# Fitting a nanobody to the sulfur carrier ThiS

A surface that sets carboxylates beside hydrocarbon asks two things of a binder: cover the greasy side chains, and give the charged ones hydrogen bonds to replace the water they lose. ThiS, a sulfur carrier protein from Sphingomonadales, poses this problem with Glu57 and Glu80 close to Ile62, Val82 and Phe84.

Target sequence: MEKPYMAAGRQAQRRLMVYDGTASIRVNGSHRRVRQGMTVAELALELGLEPTRVAVERNLEIVPRSTLAEVVIQDGDDFEIVTFVGGG

Starting nanobody: EVQLQASGGGFVQPGGSLRLSCAASGYTSSFNPMGWFRQAPGKEREFVSAITSSRRGMTYYADSVKGRFTISRDNSKNTVYLQMNSLRAEDTATYYCAPASYPNGIDSASTYDYWGQGTQVTVSS

In silico complex, binder last:
Amino acid sequence: MEKPYMAAGRQAQRRLMVYDGTASIRVNGSHRRVRQGMTVAELALELGLEPTRVAVERNLEIVPRSTLAEVVIQDGDDFEIVTFVGGG
Amino acid sequence: EVQLQASGGGFVQPGGSLRLSCAASGYTSSFNPMGWFRQAPGKEREFVSAITSSRRGMTYYADSVKGRFTISRDNSKNTVYLQMNSLRAEDTATYYCAPASYPNGIDSASTYDYWGQGTQVTVSS
């Protein structure tokens, strides 16, 4: 959780002002919300893309295809994701 | 409707160079990557190169042109270039540029809905 609590209270379940169980990201120039804890591989699947055939840039950095299932999406991430028929 | 115009084609000797330009007009918000394709008479349109829409712009090349061709984009967002070096007779074709309509299969012509007239490149002695 990246943002401070907005409301008073002592429990771990206090509402965080910026999280509603989703992260706000951009994908190929368009805004999208995804669940907390989603990986880049899971995002590709939601987009109808094959994770074994994607090329991904996250925040101006290439994400190696072998790591897509390990990279957890963060709020504010900016992705460029494409696939190739010929496998890239 | 988006119109794309490839230009910069011509006649060149083997080993020569040309630089193609692809300018867009009537833009819609429906495309991100830009692709170059080419078509020789009697053949299907084949993938040459693509560049993604991000500021860094990931680049991709068909194996037949890798190391000889370089795709780039002007930061103004309206023009993509294809620098073609070490040209060979088999590079002779009409070259087309287009924006990808979908992120799936950007090396496939079927992901591209809008095509311009293209520019002829002829490599001959």

Numbering runs sequentially along each chain, not by an antibody scheme. All structures and outcomes here are computed, not measured, and may be mistaken.

Initially, the binder's CDR2 loop meets the two target glutamates, while CDR3 runs along target residues 82 to 86. Each candidate makes two swaps in the incumbent, the best design so far, so neither swap can take sole credit or blame.

## F31N + N104W

Binder Phe31 has no steady contact, and Asn104 rests against target Leu49. The pair is predicted to be helpful and becomes the incumbent. Asn31 still has no steady partner, but Trp104 covers target Leu49, Ile81, Val82 and Thr83, plausibly burying more nonpolar surface.

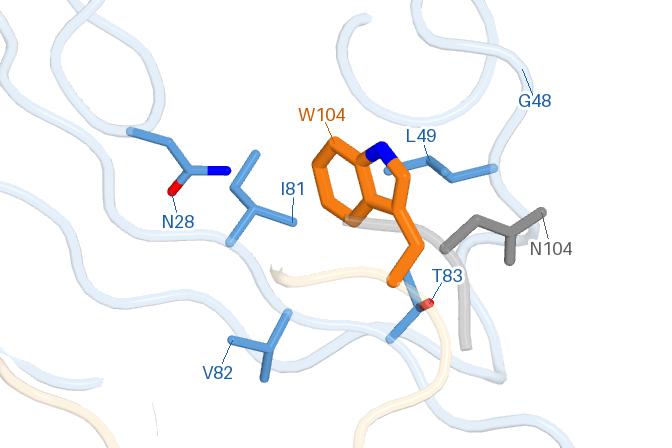
N104W beside target Leu49, Ile81, Val82 and Thr83, with the old side chain gray, the new one orange and the target blue. In every panel, a dashed line is a polar contact in that particular model; the text follows the consensus of the predictions, so the two can differ.

## M58F + P103H

Binder Met58 lies on target Glu57 and Ile62. Pro103 touches target Val82 and makes a backbone hydrogen bond with Thr83. The calculation strongly favors this candidate, and both swaps carry forward. Phe58 extends its reach to target Leu60 and Glu61, while His103 keeps the backbone bond and adds Asn28 and Glu80. Both rings probably fill the interface more fully.

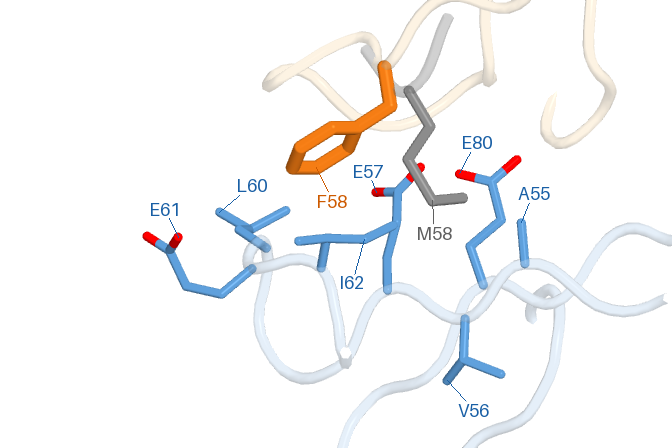
M58F among target Glu57, Leu60, Glu61 and Ile62.

## S54T + W104Y

Binder Ser54 hydrogen-bonds to target Glu57 and Glu80, and Trp104 spans the patch from Leu49 to Thr83. These swaps are predicted to be harmful, so the incumbent stays. Thr54 loses both bonds, perhaps because its extra methyl fits the loop poorly, and Tyr104 retains only target Leu49 and Thr83.

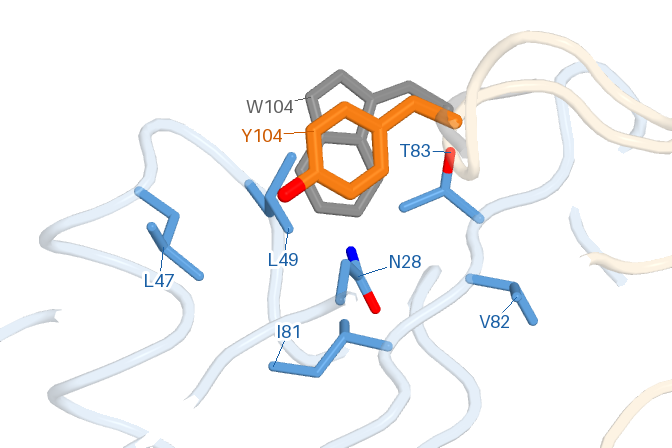
W104Y near target Leu49, Ile81, Val82 and Thr83.

## T52Y + I106T

Binder Thr52 hydrogen-bonds to target Glu57 and touches Glu80. Ile106 sits on target Val82 and Phe84, its backbone bonded to Thr83. The candidate is strongly disfavored and yields no reliable docked structure. Tyrosine may overcrowd its site, while threonine would put a hydroxyl against hydrocarbon.

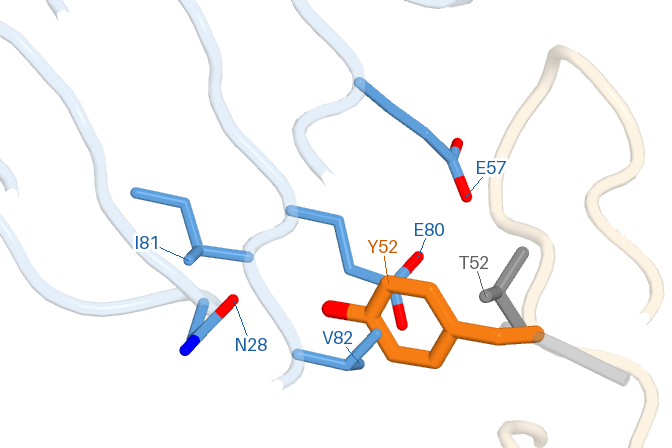
T52Y, overlaid on the incumbent's pose, near target Glu57, Glu80 and Val82.

## R56V + H103Y

Binder Arg56 forms a salt bridge with target Glu61 and bonds to the Leu60 backbone. His103 contacts target Asn28, Glu80, Val82 and Thr83. The prediction is that this pair is very harmful. The pose shifts and Val56 finds no steady partner. Tyr103 keeps histidine's contacts, making the lost arginine the more visible suspect.

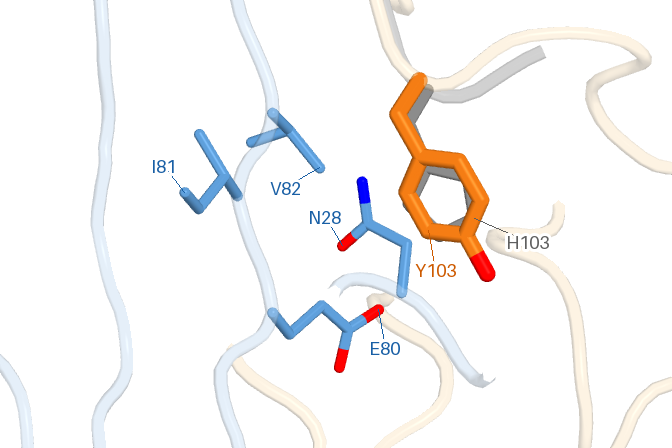
H103Y beside target Asn28, Glu80 and Val82.

## H103D + I106T

Binder His103 and Ile106 both touch target Val82 and bond to the Thr83 backbone. Strongly disfavored by the calculation, this candidate has no dependable pose. Aspartate would bring negative charge toward target Glu80, and threonine would again shrink the nonpolar contact.

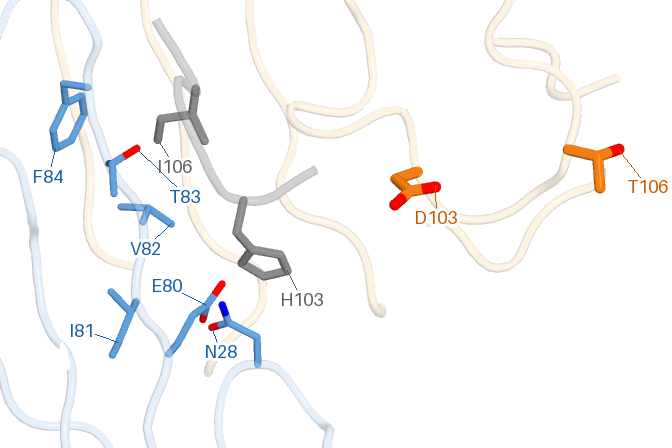
H103D + I106T, overlaid on the incumbent's pose, near target Glu80, Val82, Thr83 and Phe84.

## S53R + F58L

Binder Ser53 bonds to target Glu80 through both backbone and side chain, and Phe58 covers Glu57 and Leu60 to Ile62. The swaps are predicted to do substantial harm. Arg53 makes no steady contact, Leu58 touches only target Glu57 and Glu80, and binder Arg56 loses its salt bridge. Opposite charge apparently cannot substitute for a well-placed serine.

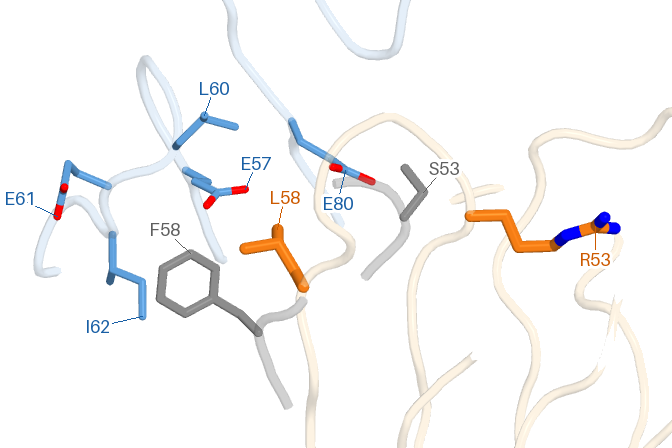
S53R + F58L near target Glu57, Leu60, Ile62 and Glu80.

## T52H + S108Y

Binder Thr52 sits against target Glu57 and Glu80, while Ser108 only grazes Val85. The calculation heavily disfavors the pair and cannot place the binder with confidence. As with tyrosine, a ring may be too large for position 52.

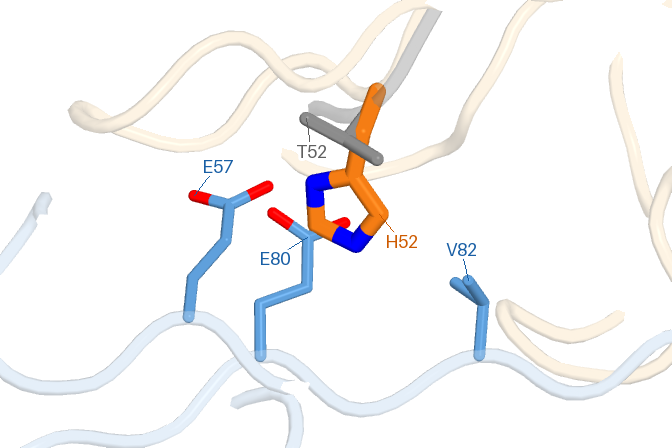
T52H, overlaid on the incumbent's pose, near target Glu57, Glu80 and Val82.

## R56Y + F58L

Binder Arg56 and Phe58 both engage target Leu60 and Glu61. Replacing them is predicted to be very harmful. Tyr56 leans on target Leu60 but offers no salt bridge, and Leu58 settles on Ala55, Val56, Glu57 and Ile62. The new packing seemingly fails to repay the lost polar bonds and ring.

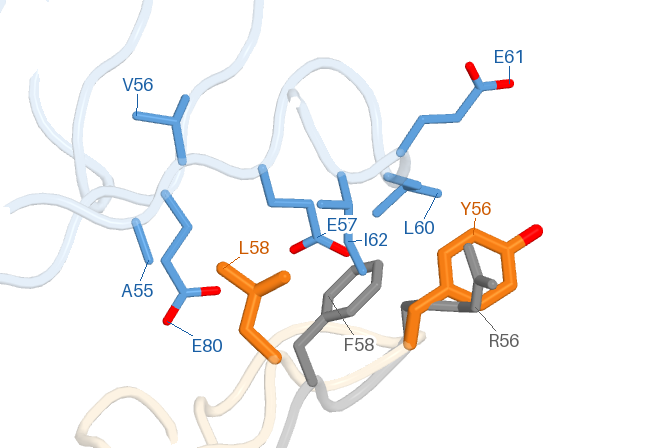
R56Y + F58L among target Ala55, Glu57, Leu60, Glu61 and Ile62.

## H103Y + S108R

Binder His103 lies against target Asn28, Glu80 and Val82, and Ser108 skims Val85. This candidate is strongly disfavored. Tyr103 preserves the contacts and Arg108 packs against target Val85, yet binder Ser54 and Arg56 each lose a hydrogen bond. Tyrosine at 103 has now twice accompanied a disturbed CDR2, so it may be less innocent than its own contacts suggest.

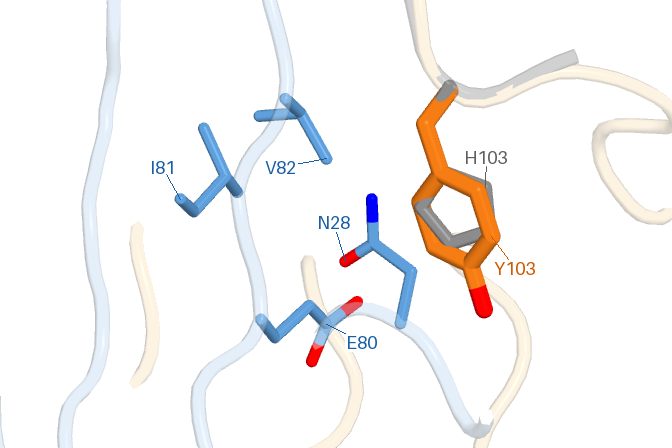
H103Y near target Asn28, Glu80, Ile81 and Val82.

## T52K + R55F

Binder Thr52 bonds to target Glu57, and Arg55 rests on Leu60. Predicted to be severely harmful, the pair leaves no credible pose. Three larger residues at 52 have now shared this fate, suggesting a size limit, although each came with another swap.

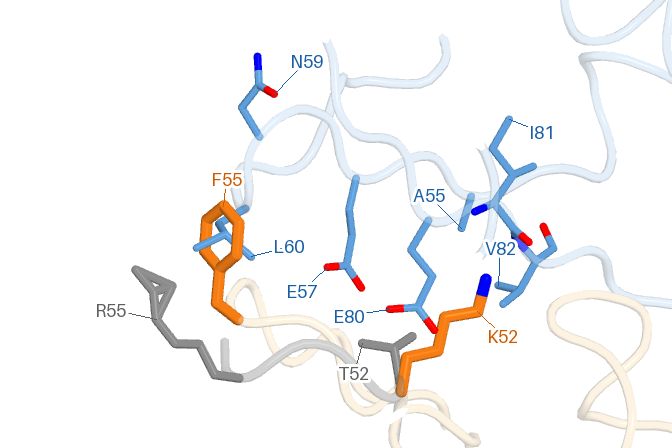
T52K + R55F, overlaid on the incumbent's pose, near target Glu57, Leu60 and Glu80.

## W104G + D113A

Binder Trp104 covers target Leu49 and Ile81 to Thr83, whereas Asp113 has no steady contact. The calculation favors this candidate, which becomes the incumbent. Gly104 merely brushes target Thr83, and Ala113 stays out of contact. Binder His103 loses its hold on target Asn28, Val82 and Thr83, but Tyr102 now touches Asn28 and hydrogen-bonds to Glu80.

Glycine may let the loop rearrange, and losing a negative charge may suit this acidic site. Bulk at 104 is evidently not essential.

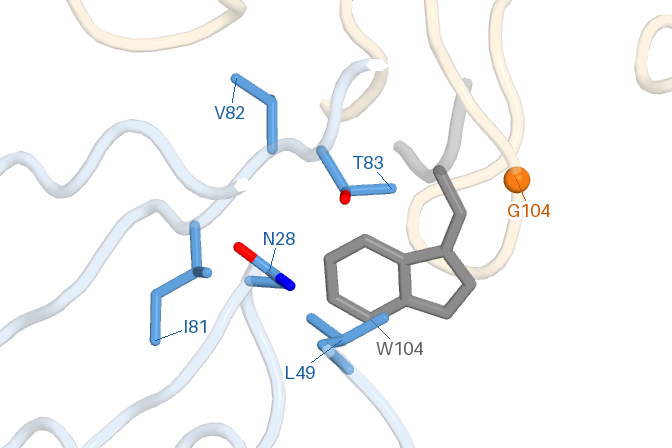
W104G near target Leu49, Ile81, Val82 and Thr83.

## F58K + G105N

Binder Phe58 lies on target Glu57, Leu60 and Ile62, and Gly105 lightly touches Thr83 to Val85. A large penalty is predicted, with no trustworthy pose. Lysine gives up the flat nonpolar face, and asparagine may crowd a backbone that passes close to the target.

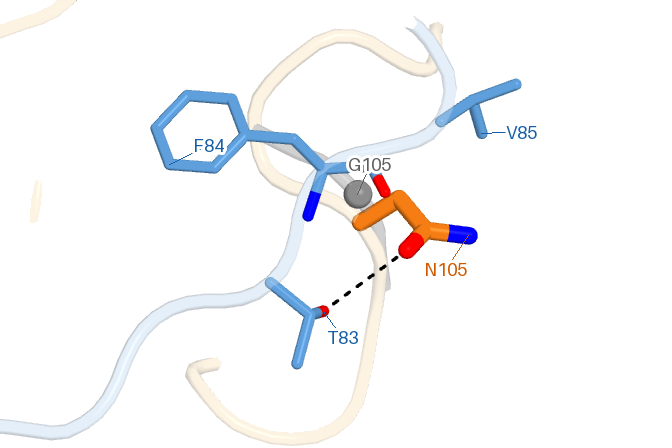
G105N beside target Thr83, Phe84 and Val85.

## A100M + S101V

Neither Ala100 nor Ser101 of the binder has a steady target contact. The swaps are predicted to be helpful and are carried forward. The pose shifts: Met100 reaches target Val82, and the Val101 backbone bonds to Ser30. CDR1 also joins in, with Asn31 on target Leu60 and Asn32 bonding to Asn28 and Glu80. Some CDR2 contacts lapse, so the gain probably reflects a reseating of the whole binder.

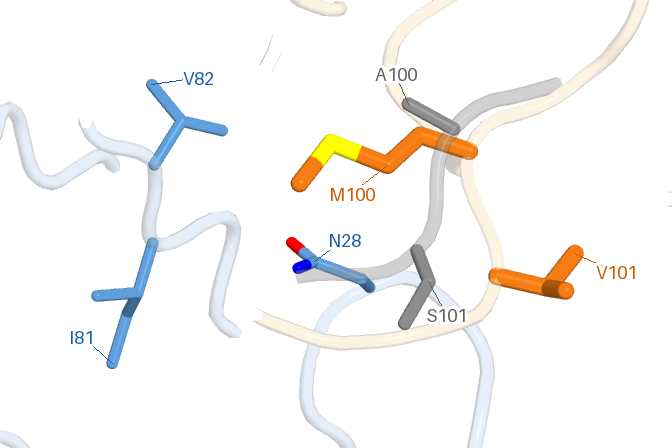
A100M + S101V near target Asn28, Ile81 and Val82, with the old binder overlaid on the new pose.

## F58H + V101E

Binder Phe58 now covers target Ala55, Glu57 and Ile62, while Val101 bonds to Ser30. The calculation strongly disfavors the pair. His58 scarcely reaches target Glu57, Glu101 has no steady partner, and some CDR1 contacts disappear. A more polar ring likely suits this patch poorly.

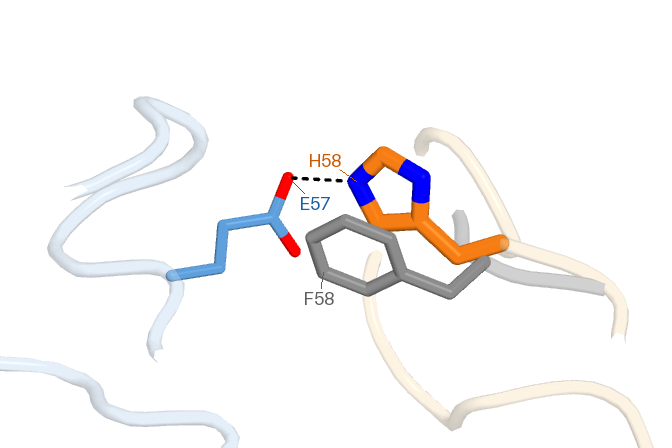
F58H beside target Glu57, with the old binder overlaid on the new pose.

## M100G + I106V

Binder Met100 and Ile106 share target Val82, and Ile106 also touches Phe84. Trimming both is predicted to be very harmful, and no convincing pose emerges. The likely cost is lost nonpolar cover around target Val82.

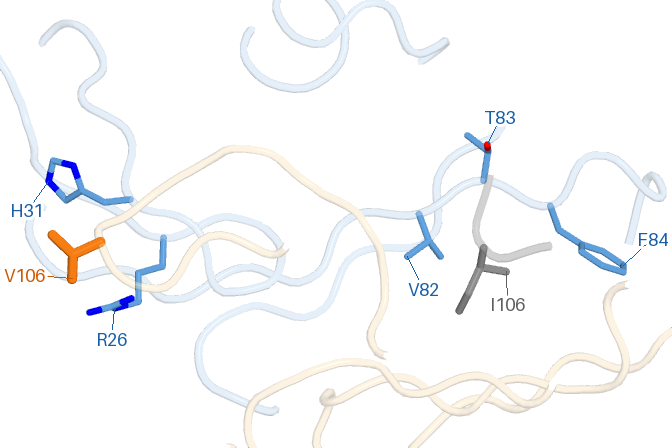
I106V, overlaid on the incumbent's pose, near target Val82, Thr83 and Phe84.

## P33I + F58E

Binder Pro33 touches target Asn28 and Glu80, and Phe58 lies on Ala55, Glu57 and Ile62. This candidate is heavily disfavored. Ile33 keeps only target Glu80, Glu58 keeps only Ile62, and binder Asn32 loses its hydrogen bonds. Repulsion from target Glu57 and a loosened CDR1 could both contribute.

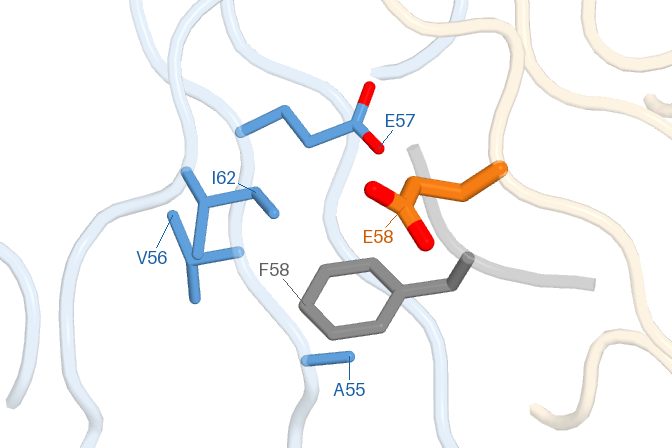
F58E near target Ala55, Glu57 and Ile62.

## What the target asks of a binder

The best design carries F31N + M58F + A100M + S101V + P103H + N104G + D113A, and the calculation favors it far above the start.

Final sequence: EVQLQASGGGFVQPGGSLRLSCAASGYTSSNNPMGWFRQAPGKEREFVSAITSSRRGFTYYADSVKGRFTISRDNSKNTVYLQMNSLRAEDTATYYCAPMVYHGGIDSASTYAYWGQGTQVTVSS

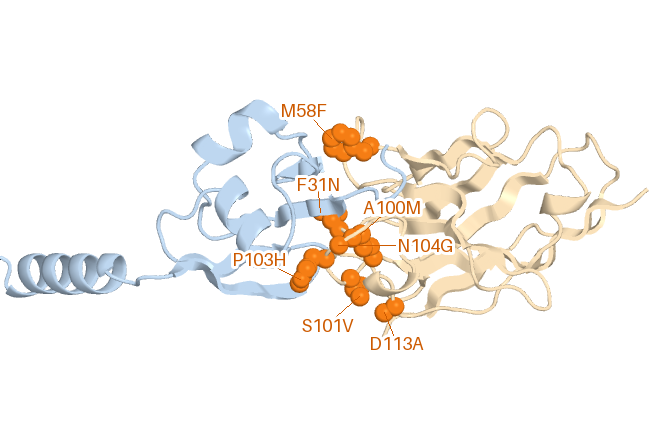
The final complex, with the target pale blue, the binder pale orange and side chains that differ from the start as orange spheres.

The predictions favor small hydroxyl residues at binder positions 52 to 54, bonding to target Glu57 and Glu80, with phenylalanine at 58 over Ala55 and Ile62. Target Val82 and Phe84 call for nonpolar cover, supplied mainly by binder Met100, Ile106 and Tyr60. Glycines at 104 and 105 appear to help the binder's backbone bond to target Thr83, while Asp107 bonds to the backbone of Val85 and Gly86. Binder Asn32 and Pro33 engage target Asn28 and Glu80, and His103 ends up against Leu47.

The calculation argues against enlarging binder positions 52 to 54, replacing Phe58, shrinking Ile106 or adding carboxylates near the target's glutamates. Since every swap was paired, these are patterns across candidates rather than isolated effects.